Engineer: The target is a DUF4304 domain-containing protein from Bacillales.

Target sequence: MRWSKLKQMAEGLLCESLKGRVHYQAIIHRKSHDQTSSFRVTFDGKEIGWASDIPYAMELNRRSDDLRDERQLNPFPWHLHWRELELSEDYKAYHRAYEDTETEMIADEVFPAWDVKELLFDYVHMPFEEAIVHEHPFVRAISLFDRRFGKRRLAEIDSEKESGLVKAFYEIRIEADSKE

Starting minibinder: MSKKEKRKKFVKFFVWQVVGKGLNSYEKSPNNEKKRELAKKVISELLKEKQENPDDVEYILDLANKYVDEILQ

Predicted complex (target, then binder):
Amino acid sequence: MRWSKLKQMAEGLLCESLKGRVHYQAIIHRKSHDQTSSFRVTFDGKEIGWASDIPYAMELNRRSDDLRDERQLNPFPWHLHWRELELSEDYKAYHRAYEDTETEMIADEVFPAWDVKELLFDYVHMPFEEAIVHEHPFVRAISLFDRRFGKRRLAEIDSEKESGLVKAFYEIRIEADSKE
Amino acid sequence: MSKKEKRKKFVKFFVWQVVGKGLNSYEKSPNNEKKRELAKKVISELLKEKQENPDDVEYILDLANKYVDEILQ
Repeated sequence: MRWSKLKQMAEGLLCESLKGRVHYQAIIHRKSHDQTSSFRVTFDGKEIGWASDIPYAMELNRRSDDLRDERQLNPFPWHLHWRELELSEDYKAYHRAYEDTETEMIADEVFPAWDVKELLFDYVHMPFEEAIVHEHPFVRAISLFDRRFGKRRLAEIDSEKESGLVKAFYEIRIEADSKE
Repeated sequence: MSKKEKRKKFVKFFVWQVVGKGLNSYEKSPNNEKKRELAKKVISELLKEKQENPDDVEYILDLANKYVDEILQ
């Protein structure tokens, strides 16, 4: 799917108080010879959420290496053919450390644009009821801007038990609705 | 998990680990921009639609190994 179509579909789900005020943007850096994947959400021109692949890769590497040192893992088996890696206990241990780090980074709301763009695609195609309880905080956060999220249901959210993106987007939605 | 989903997870793992390691391992500033450009190239190739072809995985593994070798010189 082309980005322009995905953007149009996602912005088409916005509630009336946020239409034309919330934008999803994929950012391309032409000076680098390759397109750098970055993503942001803006509200009234201000950045309220973002994801970028290069800073993500650097942070993931730093955190996962610390975790692998803590676990005293053997060196990654760089010389194995890919078909042999699935059978290597050293590879499996490295991959578990990567997955544990990924989970921590999601909890800290540090995301790659790669994932966030895939999640946005999933969001526009999934049942709304799945979006509002989704395991990933980005999906839950953007679902709060959705016109299908009715005021009765929004009032049931205890915002003091929420944090990060979900709390911030909830506050934006509630304030925007209050001035309509 | 399907064979395609396993391969996608494996490729993502390699890209994030190899690219991040390369970017973090280099201390001298003159080459940081070139290493970031190389990392962007690897990421860009992974963002292309993947064919169900095992050669794509072997290509990315070879690229990742070469990138690591370059960084650890």

Analyst: All structures and binding effects discussed here are predicted, not measured.

Engineer: Does the binder swap N24D/L61F enhance affinity, reduce it or leave it alone?

Analyst: It greatly enhances predicted affinity and becomes the parent sequence. On binder helix 1, D24 keeps a hydrogen bond to target N61, gives up M58 and R62, and sits near the like-charged D65. On helix 3, F61 packs against target W82, as leucine did. The binder shifts, and its G20 backbone gains a hydrogen bond to N61. Neither swap can be credited alone.

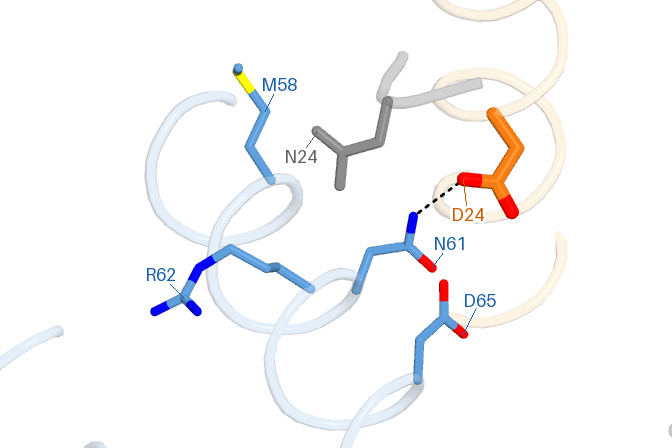
N24D beside target M58, N61, R62 and D65, with the old side chain gray, the new one orange and target residues blue. In every panel, a dashed line is a polar contact in that particular model; a bond that most other predictions lack is treated as absent in the text.

Engineer: Could D24L weaken the interaction?

Analyst: Yes, it likely weakens it greatly. Leucine rests against target M58, N61 and R62 but cannot form aspartate's hydrogen bond to N61, and the binder shifts. This spot seems to favor a polar side chain.

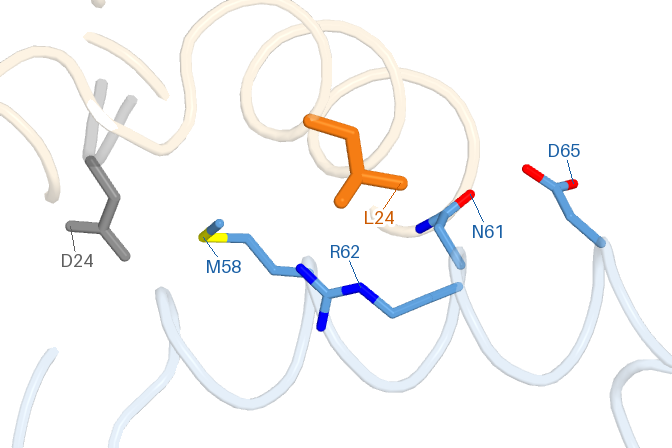
D24L near target M58, N61, R62 and D65, with the old binder laid onto the new pose.

Engineer: How would you categorise K12M/Y26R?

Analyst: Strongly affinity-reducing in the prediction, with no reliable placement of the binder. On helix 1, K12 forms salt bridges with target E102 and D115 and lies against W114, while Y26 has no steady contact. Losing the lysine's charge is a plausible cause, though Y26R may contribute.

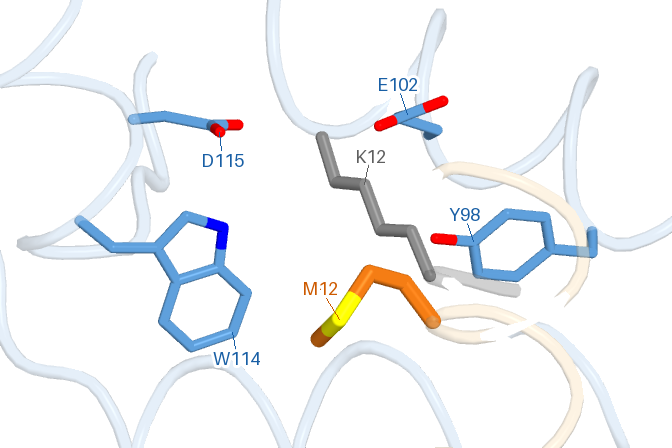
K12M with target Y98, E102, W114 and D115.

Engineer: Does F10E/F13M damage binding?

Analyst: It does; predicted binding suffers. On helix 1, F10 packs against target W82, L85, E86 and Y91, whereas glutamate touches H95 and brings a negative charge near E86. Methionine at 13 keeps target Y91, H95 and Y98 but loses F76 and Y94. Both rings probably suit this aromatic surface better.

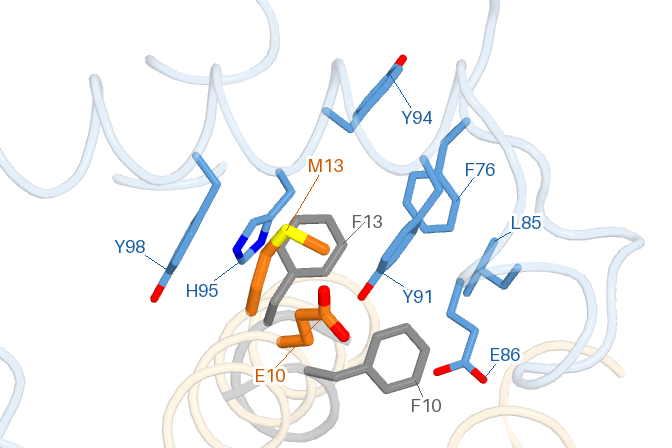
F13M and F10E among target F76, L85, E86, Y91, Y94, H95 and Y98.

Engineer: Is F13L/I43R enhancing, reducing or neutral?

Analyst: Sharply reducing, as computed, and the binder's position becomes uncertain. Leucine may be too small for the target's aromatic cluster around F13. But I43, on helix 2, only grazes target I54, and an arginine there could disturb the binder's own packing.

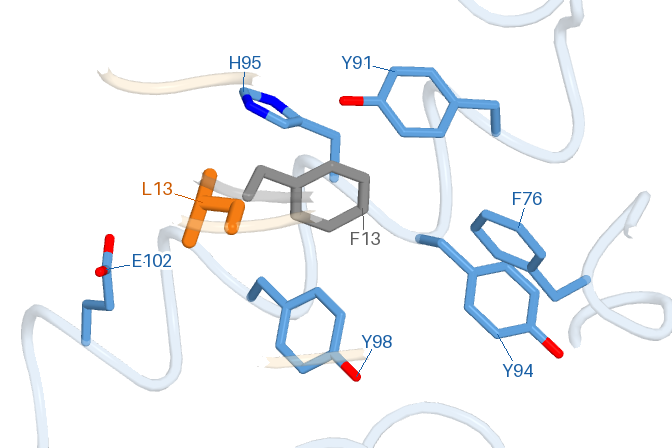
F13L with target F76, Y91, Y94, H95, Y98 and E102.

Engineer: Might F10L/W16L weaken the interaction?

Analyst: Yes, it is expected to weaken it severely, and no trustworthy complex emerges. In the parent sequence, W16 on helix 1 spans target Y56, A57, L60, Y98, P112 and W114. Leucine probably cannot cover that pocket, although F10 loses its ring at the same time.

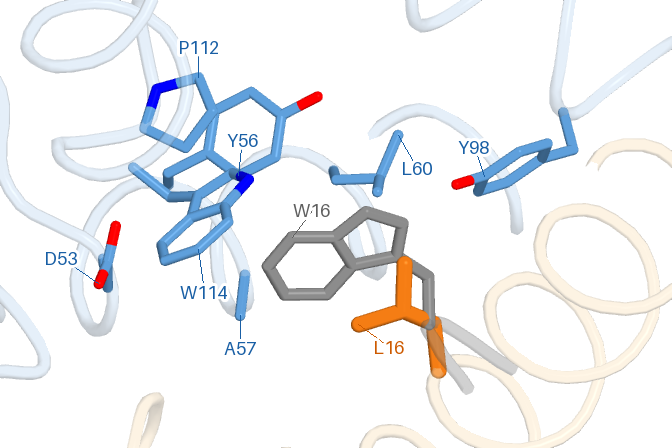
W16L with target D53, Y56, A57, L60, Y98, P112 and W114.

Engineer: Which category fits F10Y/L72F?

Analyst: Affinity-reducing, by a large predicted margin, with no dependable binding arrangement. Tyrosine adds a hydroxyl where F10 meets target L85 and Y91, and phenylalanine adds bulk where helix 3's L72 meets target W78. Either could crowd a close fit.

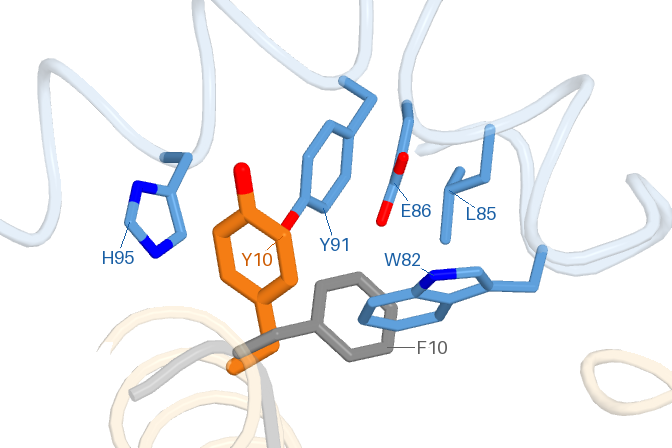
F10Y with target W82, L85, E86, Y91 and H95.

Engineer: Assess whether K50Y/F61L harms binding.

Analyst: It does; modelled binding falls steeply. K50, on helix 2, lies against target W114. In the shifted complex, tyrosine only brushes target W78, W82 and L85, and L61 has no steady contact. Binder Q51 also loses its hydrogen bond to target S37. This step cannot separate the two swaps.

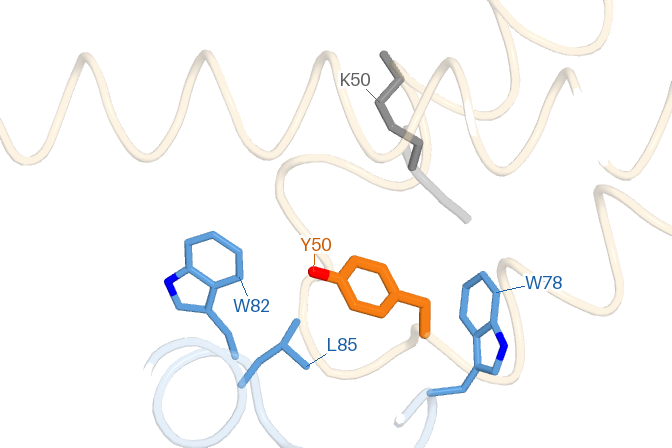
K50Y with target W78, W82 and L85, the old binder laid onto the new pose.

Engineer: How would you classify V11I?

Analyst: Neutral in the prediction, so the parent sequence stays. V11 on helix 1 touches target W82, while isoleucine makes no consistent contact. That contact appears to matter little.

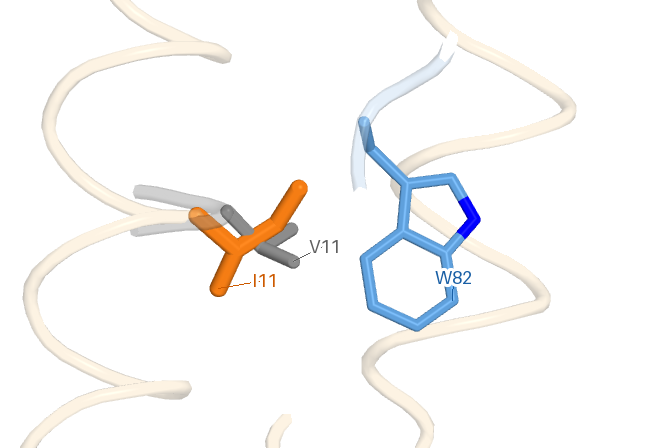
V11I beside target W82.

Engineer: Could F61Q weaken the interaction?

Analyst: Yes, the predicted loss is large, and the binder cannot be placed with confidence. Glutamine puts a polar amide where phenylalanine packs on target W82, suggesting that this position needs a hydrophobic side chain.

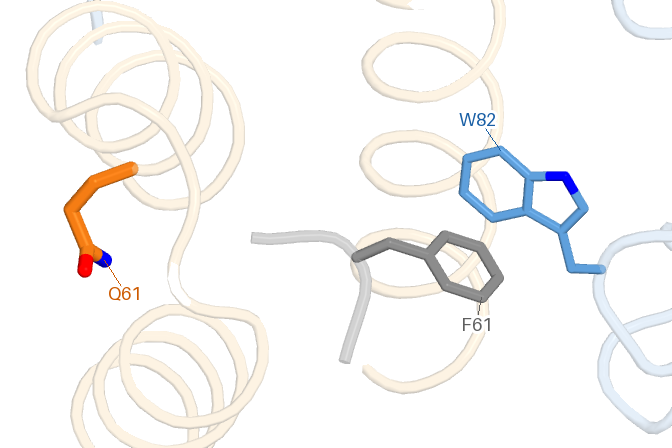
F61Q beside target W82, with the variant laid onto the earlier design's pose.

Engineer: How does K50E affect affinity?

Analyst: It reduces computed affinity. Glutamate still packs on target W114, but binder G20 loses its backbone hydrogen bond to target N61. A negative charge may suit this acid-rich target poorly, though the contacts show no direct repulsion.

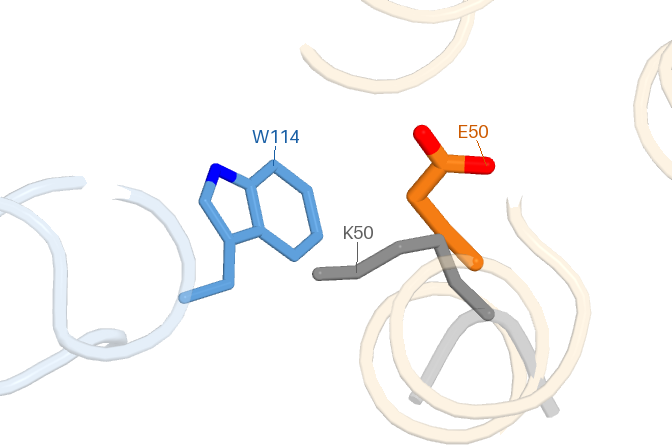
K50E beside target W114.

Engineer: Does K12L/F14W damage binding?

Analyst: It does; predicted binding suffers badly. Leucine gives up the salt bridges to target E102 and D115 and only skims Y98 and W114. On helix 1, tryptophan keeps F14's partners, target F76, W78 and L85, while binder W16 loses target P112. As with K12M, the missing charge is a suspect, but the larger ring could also matter.

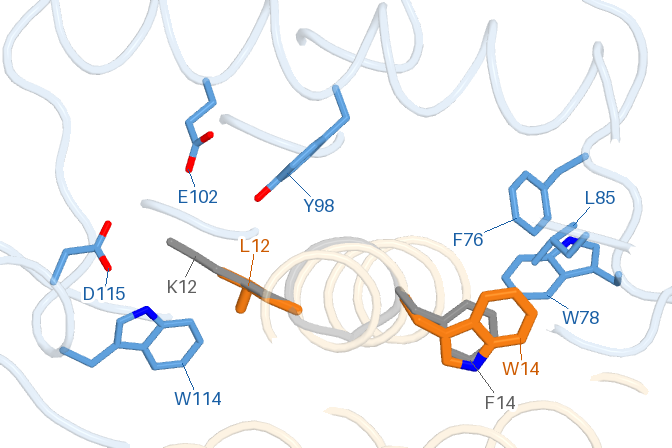
F14W and K12L with target F76, W78, L85, Y98, E102, W114 and D115.

Engineer: Is D24S enhancing, reducing or neutral?

Analyst: Reducing, according to the prediction. Serine keeps the hydrogen bond to target N61 and removes the like charge near D65, so local contacts don't explain the decline. Elsewhere, binder G20, Q17 and Q51 lose contact with target N61, W78 and S37, respectively. Polarity alone seems insufficient at 24.

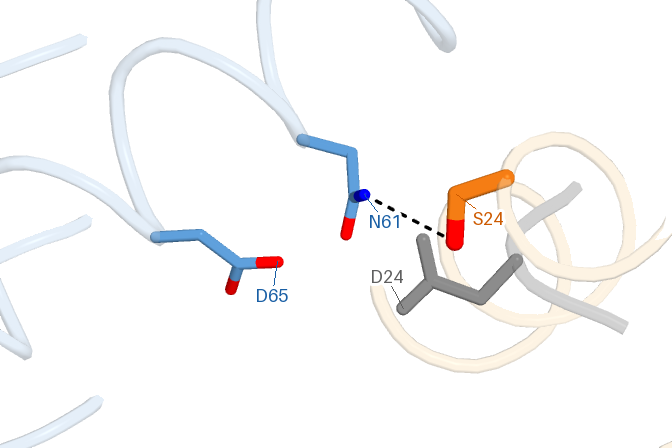
D24S with target N61 and D65.

Engineer: Could S44T/N65Q weaken the interaction?

Analyst: Unlikely; it is predicted to strengthen it, and becomes the parent sequence. Neither original residue has a steady target contact. On helix 2, T44 now packs on target Q35, and on helix 3, Q65 hydrogen-bonds to the backbone of target W82. Binder E58 and D62 also engage W82. The added methyl and longer reach may both help.

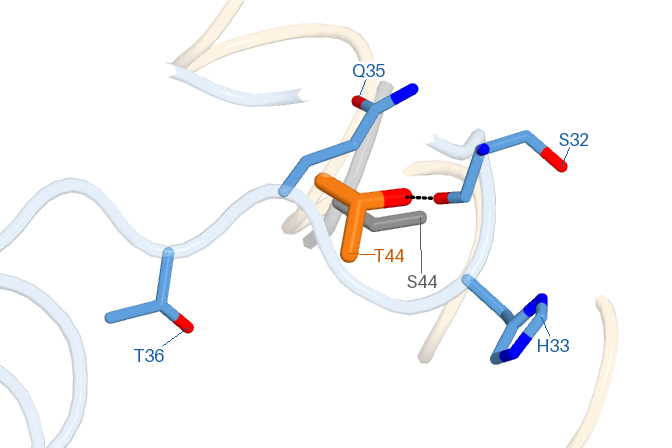
S44T with target S32, H33, Q35 and T36.

Engineer: How would you categorise F61L on this parent sequence?

Analyst: Affinity-enhancing in the prediction, so it is kept. Leucine packs on target W82, as phenylalanine did, while binder R7 gains contact with target E86, and K9 touches target H95 and forms a salt bridge with E99. The smaller hydrophobic side chain may let the helices settle better. Its earlier pairing with K50Y fared much worse, but that parent sequence also lacked S44T/N65Q.

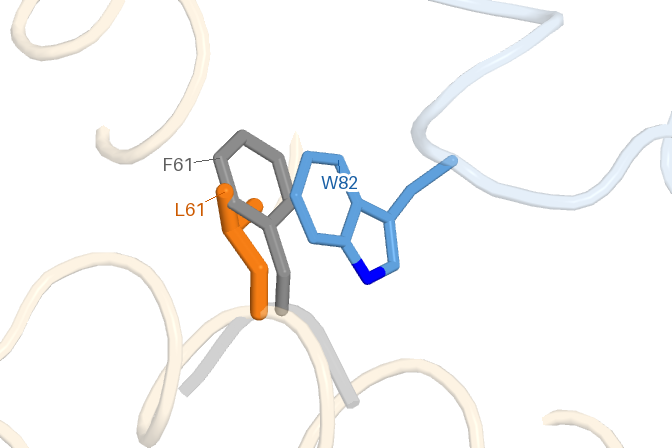
F61L beside target W82.

Engineer: Which design comes out best overall?

Analyst: That one, with a confidently modelled interface and far better predicted binding than the start. It carries N24D/S44T/N65Q, with position 61 back at its original leucine.

Final sequence: MSKKEKRKKFVKFFVWQVVGKGLDSYEKSPNNEKKRELAKKVITELLKEKQENPDDVEYILDLAQKYVDEILQ

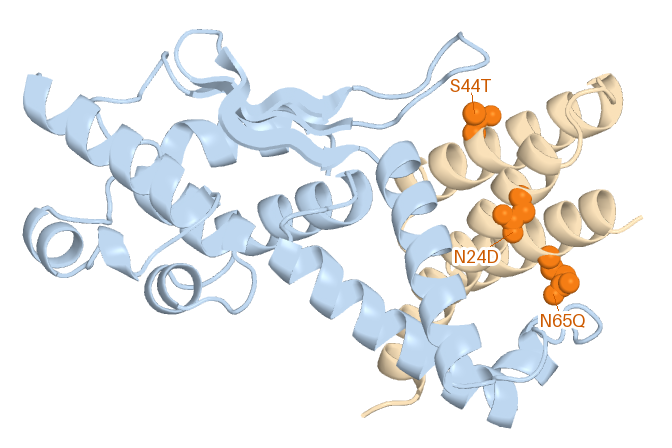
The whole final complex, with the target pale blue, the binder pale orange and side chains that differ from the start as orange spheres.

Engineer: What does this target want from a binder?

Analyst: The predictions favor an aromatic face on helix 1: F10 against target L85 and Y91, F13 among F76 and the nearby tyrosines, and W16 between Y56, Y98 and W114. They also favor lysine at 12 for target E102 and D115. The swaps at these positions all came in pairs, so their individual weights are uncertain.

Around that core, they favor aspartate at 24 by target N61, lysine at 50 against W114, and T44 together with Q65, reaching target Q35 and the W82 backbone. Position 61 does best with a hydrophobic side chain against W82, leucine in the final setting.

They disfavor leucine or serine at 24, glutamate at 50 and glutamine at 61. More tentatively, they argue against shrinking the core aromatics, removing the charge at 12, or assuming that a bigger ring will fit better.